# Redesigning a minibinder for a Pseudonocardiaceae monooxygenase family protein

The target is an antibiotic biosynthesis monooxygenase family protein from Pseudonocardiaceae.

Target sequence: MIVLVNKMTVLGSAETYERLYERAGRYMEEQPGLIRYQLARSQKQPDVYFNVAEWETAEAFEQAARGERFAELLADLTGLVESDQDVYQVVFEGAPTSGE

Starting minibinder: QRRRILERAFRRFLRLLRKNDKIPEKDREFFYYIWYLIFQGNPRAFREAKSLLREYLQSGNPRARELARFLLKAIEELEREEEEERRRRRRLLQ

This is the structural model for those sequences.
Amino acid sequence: MIVLVNKMTVLGSAETYERLYERAGRYMEEQPGLIRYQLARSQKQPDVYFNVAEWETAEAFEQAARGERFAELLADLTGLVESDQDVYQVVFEGAPTSGE
Amino acid sequence: QRRRILERAFRRFLRLLRKNDKIPEKDREFFYYIWYLIFQGNPRAFREAKSLLREYLQSGNPRARELARFLLKAIEELEREEEEERRRRRRLLQ
Repeated sequence: MIVLVNKMTVLGSAETYERLYERAGRYMEEQPGLIRYQLARSQKQPDVYFNVAEWETAEAFEQAARGERFAELLADLTGLVESDQDVYQVVFEGAPTSGE
Repeated sequence: QRRRILERAFRRFLRLLRKNDKIPEKDREFFYYIWYLIFQGNPRAFREAKSLLREYLQSGNPRARELARFLLKAIEELEREEEEERRRRRRLLQ
């Protein structure tokens, strides 16, 4: 399992970006190997977002990134965001102890 | 400046891809992945993209060599712009 973290700085309309990102999310939900993802918006820097996505393998994400539909989604995002992405190994994870 | 370079590179990429409609699906997937790396815009992604493109020029489909060369040139332009930006910032901080 890998974690893909993508910091995005929006250069234009945040509303437009969120709509486009939702379409990218729907595409990724259809791809083999996606475990889960979240898009978070910075409270202190409202133009900054973090996408955190868990994939079974780096290869699964790379295969998803080879899709024509993904390239079309990136085309729509060109000029609207600056992206800084990296891949991480999970070192720890945990969950709260359930009560009842 | 960076945004303009990306937008021009993307328009040219689409034109070259459409003009060469005989490119097999596997090769189109390769170029979509290269574009994903360019969109990331960080030094590691650029290094990976250039390495893949240089290998493609040696052993890839000859019909798509123009596209591969174009993408290499686009990456180099983006890197020069980023280096120039870093130099401007250093001067302002001194």

Nothing here is measured in a lab: every structure and every effect is a computed prediction.

1. What does R3Y+F30A do to the starting binder? R3, on the first helix, lies against target G79, while F30, on the second, has no lasting contact with the target. The pair is predicted to improve binding and becomes the current lead. Y3 keeps target G79, adds L11 and hydrogen-bonds to E82. A30 grazes target R66, and binder Q40 loses its hydrogen bond to target S83. The tyrosine's ring and hydroxyl plausibly explain the gain, but neither substitution is tested alone.

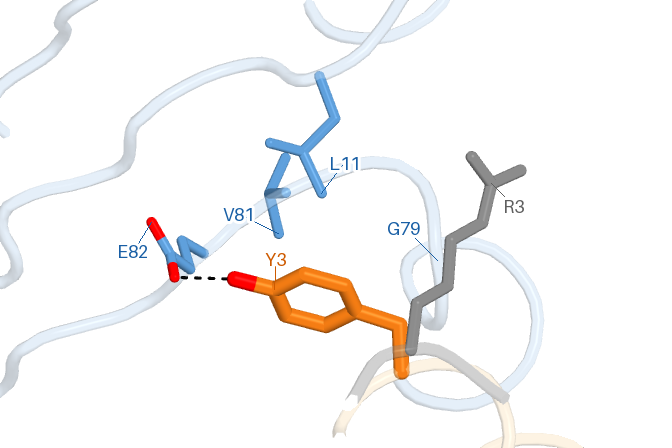
R3Y is shown with the old side chain in gray, the new one in orange, and target L11, G79, V81 and E82 in blue. Each close-up shows one of several predicted models, with close polar atoms joined by dashes; the text counts only contacts that most of the models share.

2. How does L14M+R44K fare? In the current lead, neither L14 on the first helix nor R44 on the third consistently touches the target. The modelled interaction gets stronger, and both substitutions are kept. M14 now rests against target E68, while K44 finds no partner, so methionine's longer, flexible side chain may be the useful part.

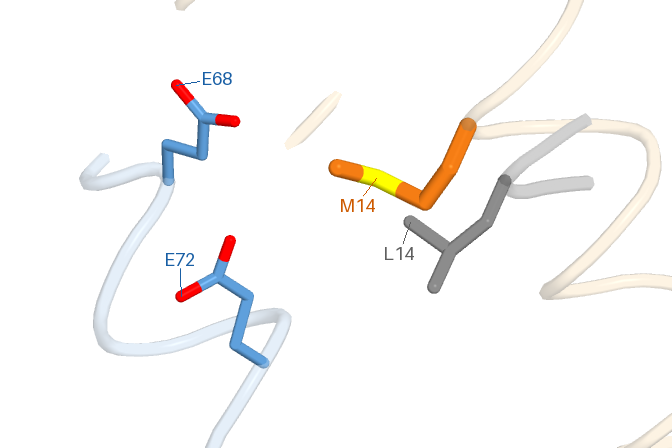
L14M is shown beside target E68 and E72.

3. What about reversing a charge with R88E? Binder R88 sits on the fourth helix, clear of the target. The predicted effect is neutral, so the current lead stays. The glutamate makes no contact either, which probably explains the indifference.

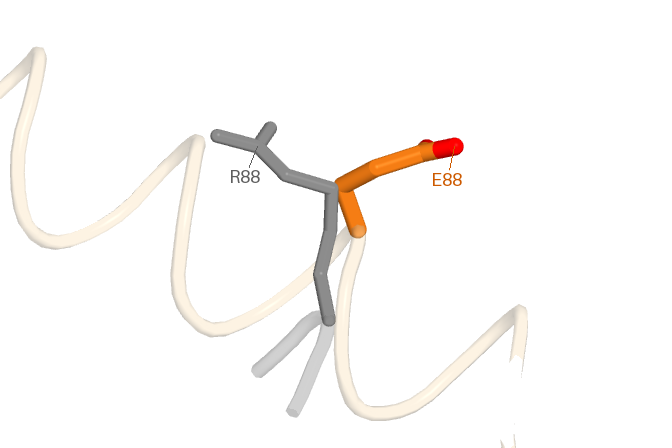
R88E is shown, with no target residue near enough to draw.

4. What follows from S59I+L71I? Binder S59 is in a loop and L71 is on the fourth helix, both without a regular target partner. The pair is expected to help and is carried forward. Neither isoleucine engages the target, yet elsewhere binder F10 gains target E72, binder F39 gains target A75, and binder R11 forms a salt bridge with target D76. A subtle shift of the helices is possible, but the contacts do not reveal the cause.

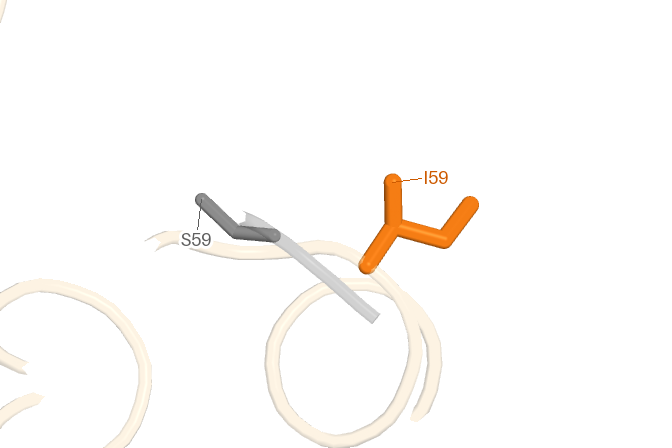
S59I is shown, with no target residue within drawing range.

5. What happens with R18D+F39S? Binder R18, on the first helix, forms salt bridges with target E68 and E72, and F39, on the second, covers target L74 and A75. The modelled interaction gets much weaker, and the pair is dropped. D18 puts a negative charge near target E68, and S39 only brushes target L74. Binder F10 and R11 also lose target E72 and D76, respectively. Charge repulsion and lost hydrophobic contact could both contribute.

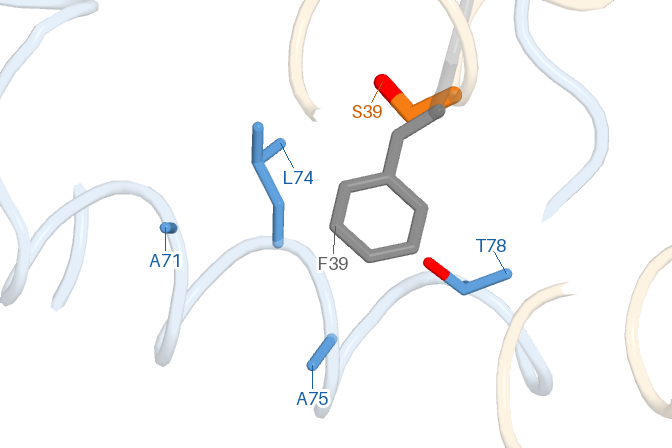
F39S is shown with target A71, L74, A75 and T78.

6. How do two histidines, F10H+Y32H, behave? Binder F10 lies across target A71, E72 and A75. Y32, on the second helix, meets target R66, G67, E68 and A71 and hydrogen-bonds to E68. The predicted effect is strongly negative, so neither is kept. H10 retains only target A75, and H32 only target E68 and A71, without the hydrogen bond. Binder E7 gains target T78, but Y3 loses target T78 and G79, and R11 loses its salt bridge. The smaller, more polar rings probably cover this surface poorly.

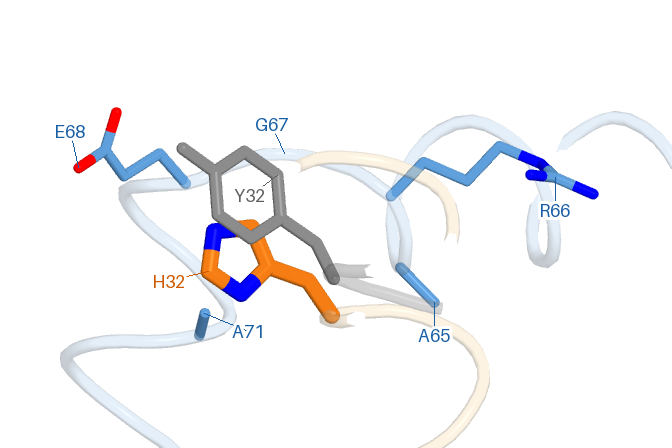
Y32H is shown with target A65, R66, G67, E68 and A71.

7. What comes of R11K+E29D, which preserves both charges? Binder R11 pairs with target D76, and E29, on the second helix, leans on target R66. This round is expected to hurt, and the current lead stands. K11 loses the salt bridge, while D29 still touches target R66. Shorter reach may matter at either position, but this round cannot separate them.

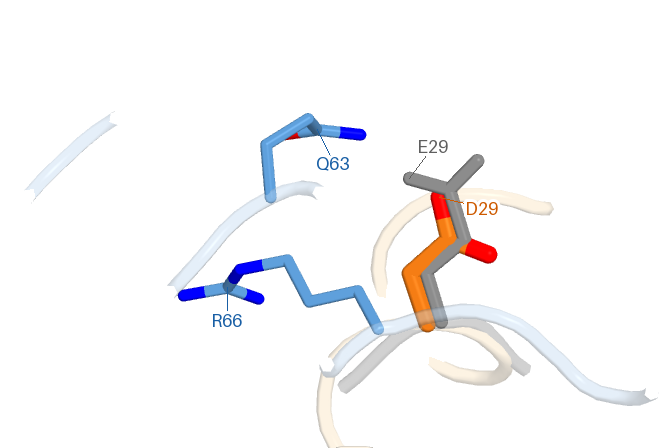
E29D is shown near target Q63 and R66.

8. What does F10Y+Y32L change? Binder F10 again starts against target A71, E72 and A75, and Y32 against target R66 through E68 and A71. The pair is predicted to impair binding and is set aside. Y10 keeps its neighbors and adds a hydrogen bond to target E72, and binder R28 gains a salt bridge with target E68. L32, however, loses target G67, A71 and the hydrogen bond to E68. Losing the ring at position 32 seems to outweigh the additions, though Y10 could carry its own cost.

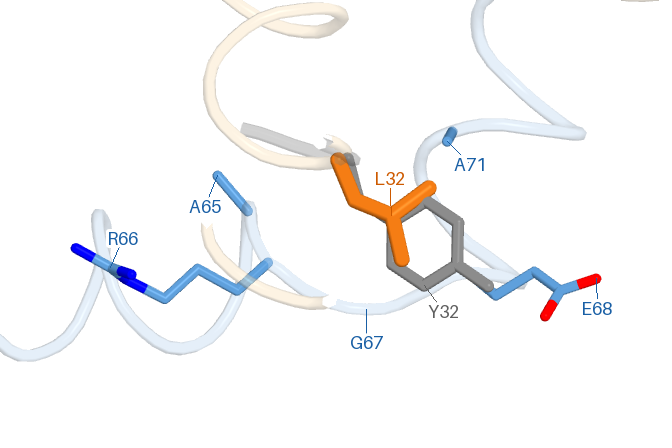
Y32L is shown among target A65, R66, G67, E68 and A71.

9. Where does R11W+Y32E take the design? Binder R11 supplies the salt bridge to target D76, and Y32 the ring and hydroxyl beside target E68. The modelled interaction becomes far weaker, and the variant is discarded. It cannot be placed reliably on the target, so its contacts are unknown. A glutamate near the acidic target E68 is a plausible liability, as is the bulky tryptophan.

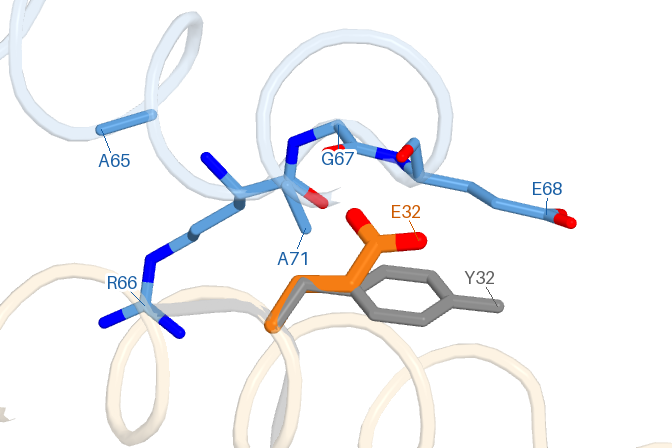
Y32E is laid onto the earlier design's pose, with target A65, R66, G67, E68 and A71.

10. What does E29D do alone? Binder E29 rests against target R66. The predicted effect is negative, so glutamate stays. D29 touches the same residue, leaving the result unexplained by contacts, although a shorter side chain may hold its charge less favorably. This substitution could account for the decline in round 7 without any contribution from R11K.

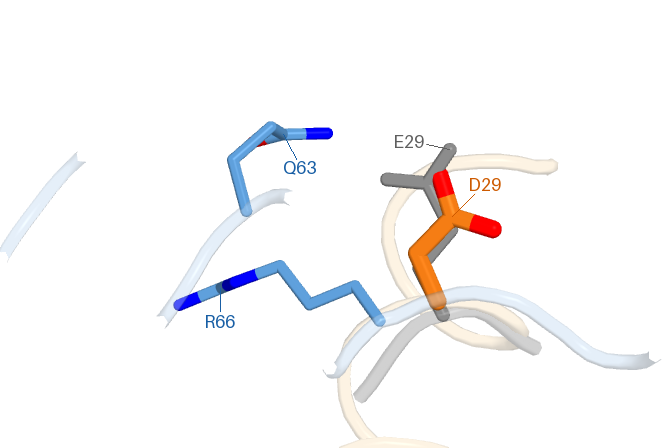
E29D is shown with target Q63 and R66.

11. How does the first helix respond to Y3F+E7Q? Binder Y3 now lies against target T78 and G79, and E7 skims target A75 and T78. Predicted binding is about the same, and the current lead is retained. F3 keeps both contacts, suggesting that the hydroxyl is dispensable. Q7 meets target T78 and hydrogen-bonds to the backbone of A75, with no net benefit for the pair.

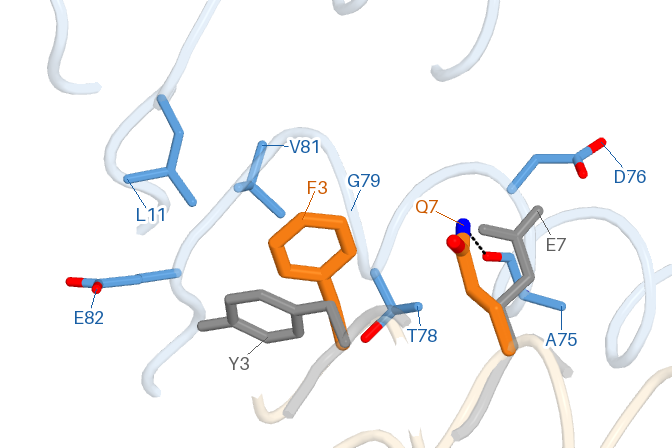
Y3F+E7Q is shown with target residues including L11, A75, T78 and G79.

12. What is the effect of Y32R+Y36L? Binder Y32 spans the patch around target E68. One helical turn along, Y36 nestles among target F61, A65, F70 and L74 and hydrogen-bonds to Q85. The pair is expected to hurt badly and is not kept. No dependable arrangement of the complex emerges. Removing both rings probably strips out much of the central packing, though their separate shares are unknown.

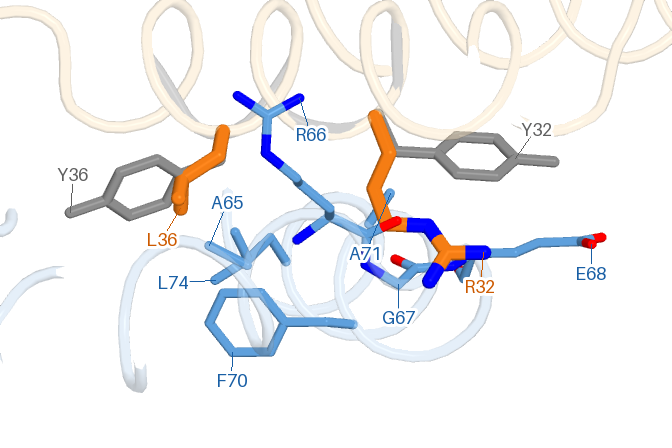
Y32R+Y36L is overlaid on the earlier design's pose, with target residues including A65, E68, F70 and L74.

13. How does E7S+Y33L turn out? Binder E7 lightly touches target A75 and T78, while Y33, on the second helix, sits against target E62, A65 and R66. The pair is predicted to impair binding severely, and the current lead remains. S7 just grazes target A75, and L33 keeps target E62 and R66 but loses A65. Leucine may be a poor replacement for the broad ring, although serine could share the blame.

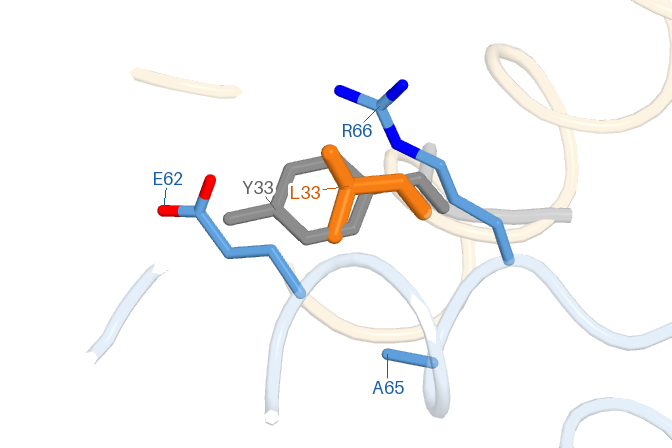
Y33L is shown against target E62, A65 and R66.

14. What happens when E7K flips the charge at position 7? The binder's glutamate makes only glancing contact with target A75 and T78. The predicted effect is positive, and this variant becomes the current lead. K7 lies along target T78 and hydrogen-bonds to its backbone. Lysine's reach and its ability to donate a hydrogen bond likely help, and its charge may suit the nearby target D76. Donating a bond may not suffice, since Q7 also makes one in round 11.

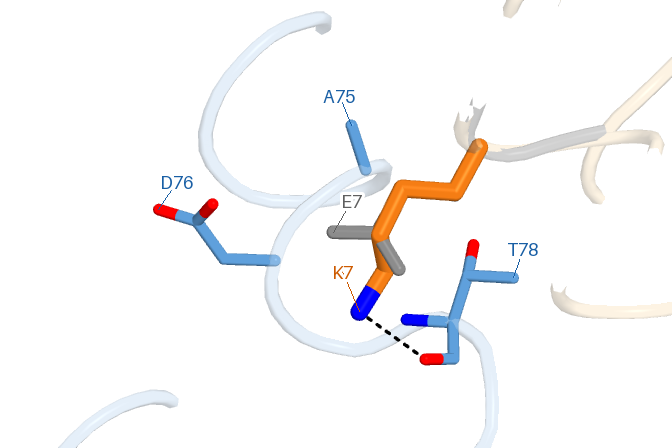
E7K is shown with target A75, D76 and T78.

15. What does a larger side chain, A30L, bring? Binder A30 is only just in contact with target R66. The modelled interaction is essentially unchanged, so alanine stays. L30 makes the same marginal contact, suggesting that extra bulk finds little to grip here.

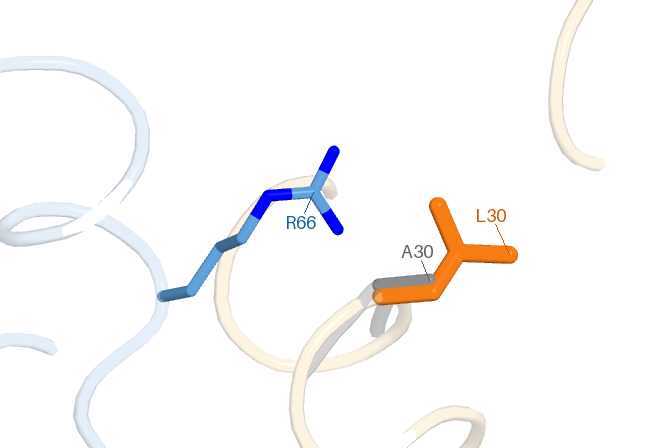
A30L is shown beside target R66.

16. What results from R63D+K73R? Both binder residues sit on the fourth helix without a stable target contact. The pair is expected to make little difference and is not adopted. Neither new side chain engages the target, which fits their distance from the interface.

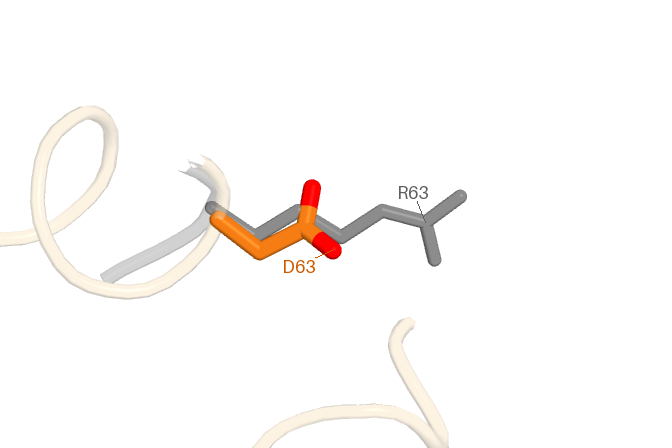
R63D is shown, with no target residue close enough to include.

The best design is the one from round 14, which carries R3Y+E7K+L14M+F30A+R44K+S59I+L71I. Its interface is confidently modelled, and it is predicted to bind far better than the start.

Final sequence: QRYRILKRAFRRFMRLLRKNDKIPEKDREAFYYIWYLIFQGNPKAFREAKSLLREYLQIGNPRARELARFILKAIEELEREEEEERRRRRRLLQ

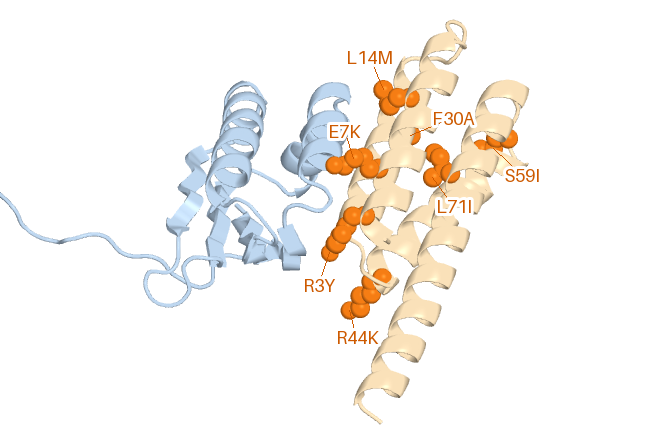
The final complex is shown with the target in pale blue, the binder in pale orange, and side chains that differ from the start as orange spheres.

The predictions favor a binder that lays aromatic side chains along the target's largely helical stretch from F61 to A75. On the binder's second helix, Y32, Y33, Y36 and F39 supply that surface, with Y32 and Y36 hydrogen-bonding to target E68 and Q85. Binder F10 extends it from the first helix. The evidence for these rings comes from paired substitutions, so it supports the group more firmly than any single member.

Around them, the predictions favor long side chains with complementary charge: binder R18 facing target E68 and E72, K7 reaching the backbone of target T78, and glutamate rather than aspartate at binder position 29 beside target R66. A ring at binder position 3 and methionine at 14 accompany predicted gains, while position 30 and the tested charged sites on the fourth helix appear tolerant. The changes to avoid, by these predictions, are replacing the central rings with smaller or charged side chains, shortening binder E29, and placing acidic residues opposite target E68 and E72.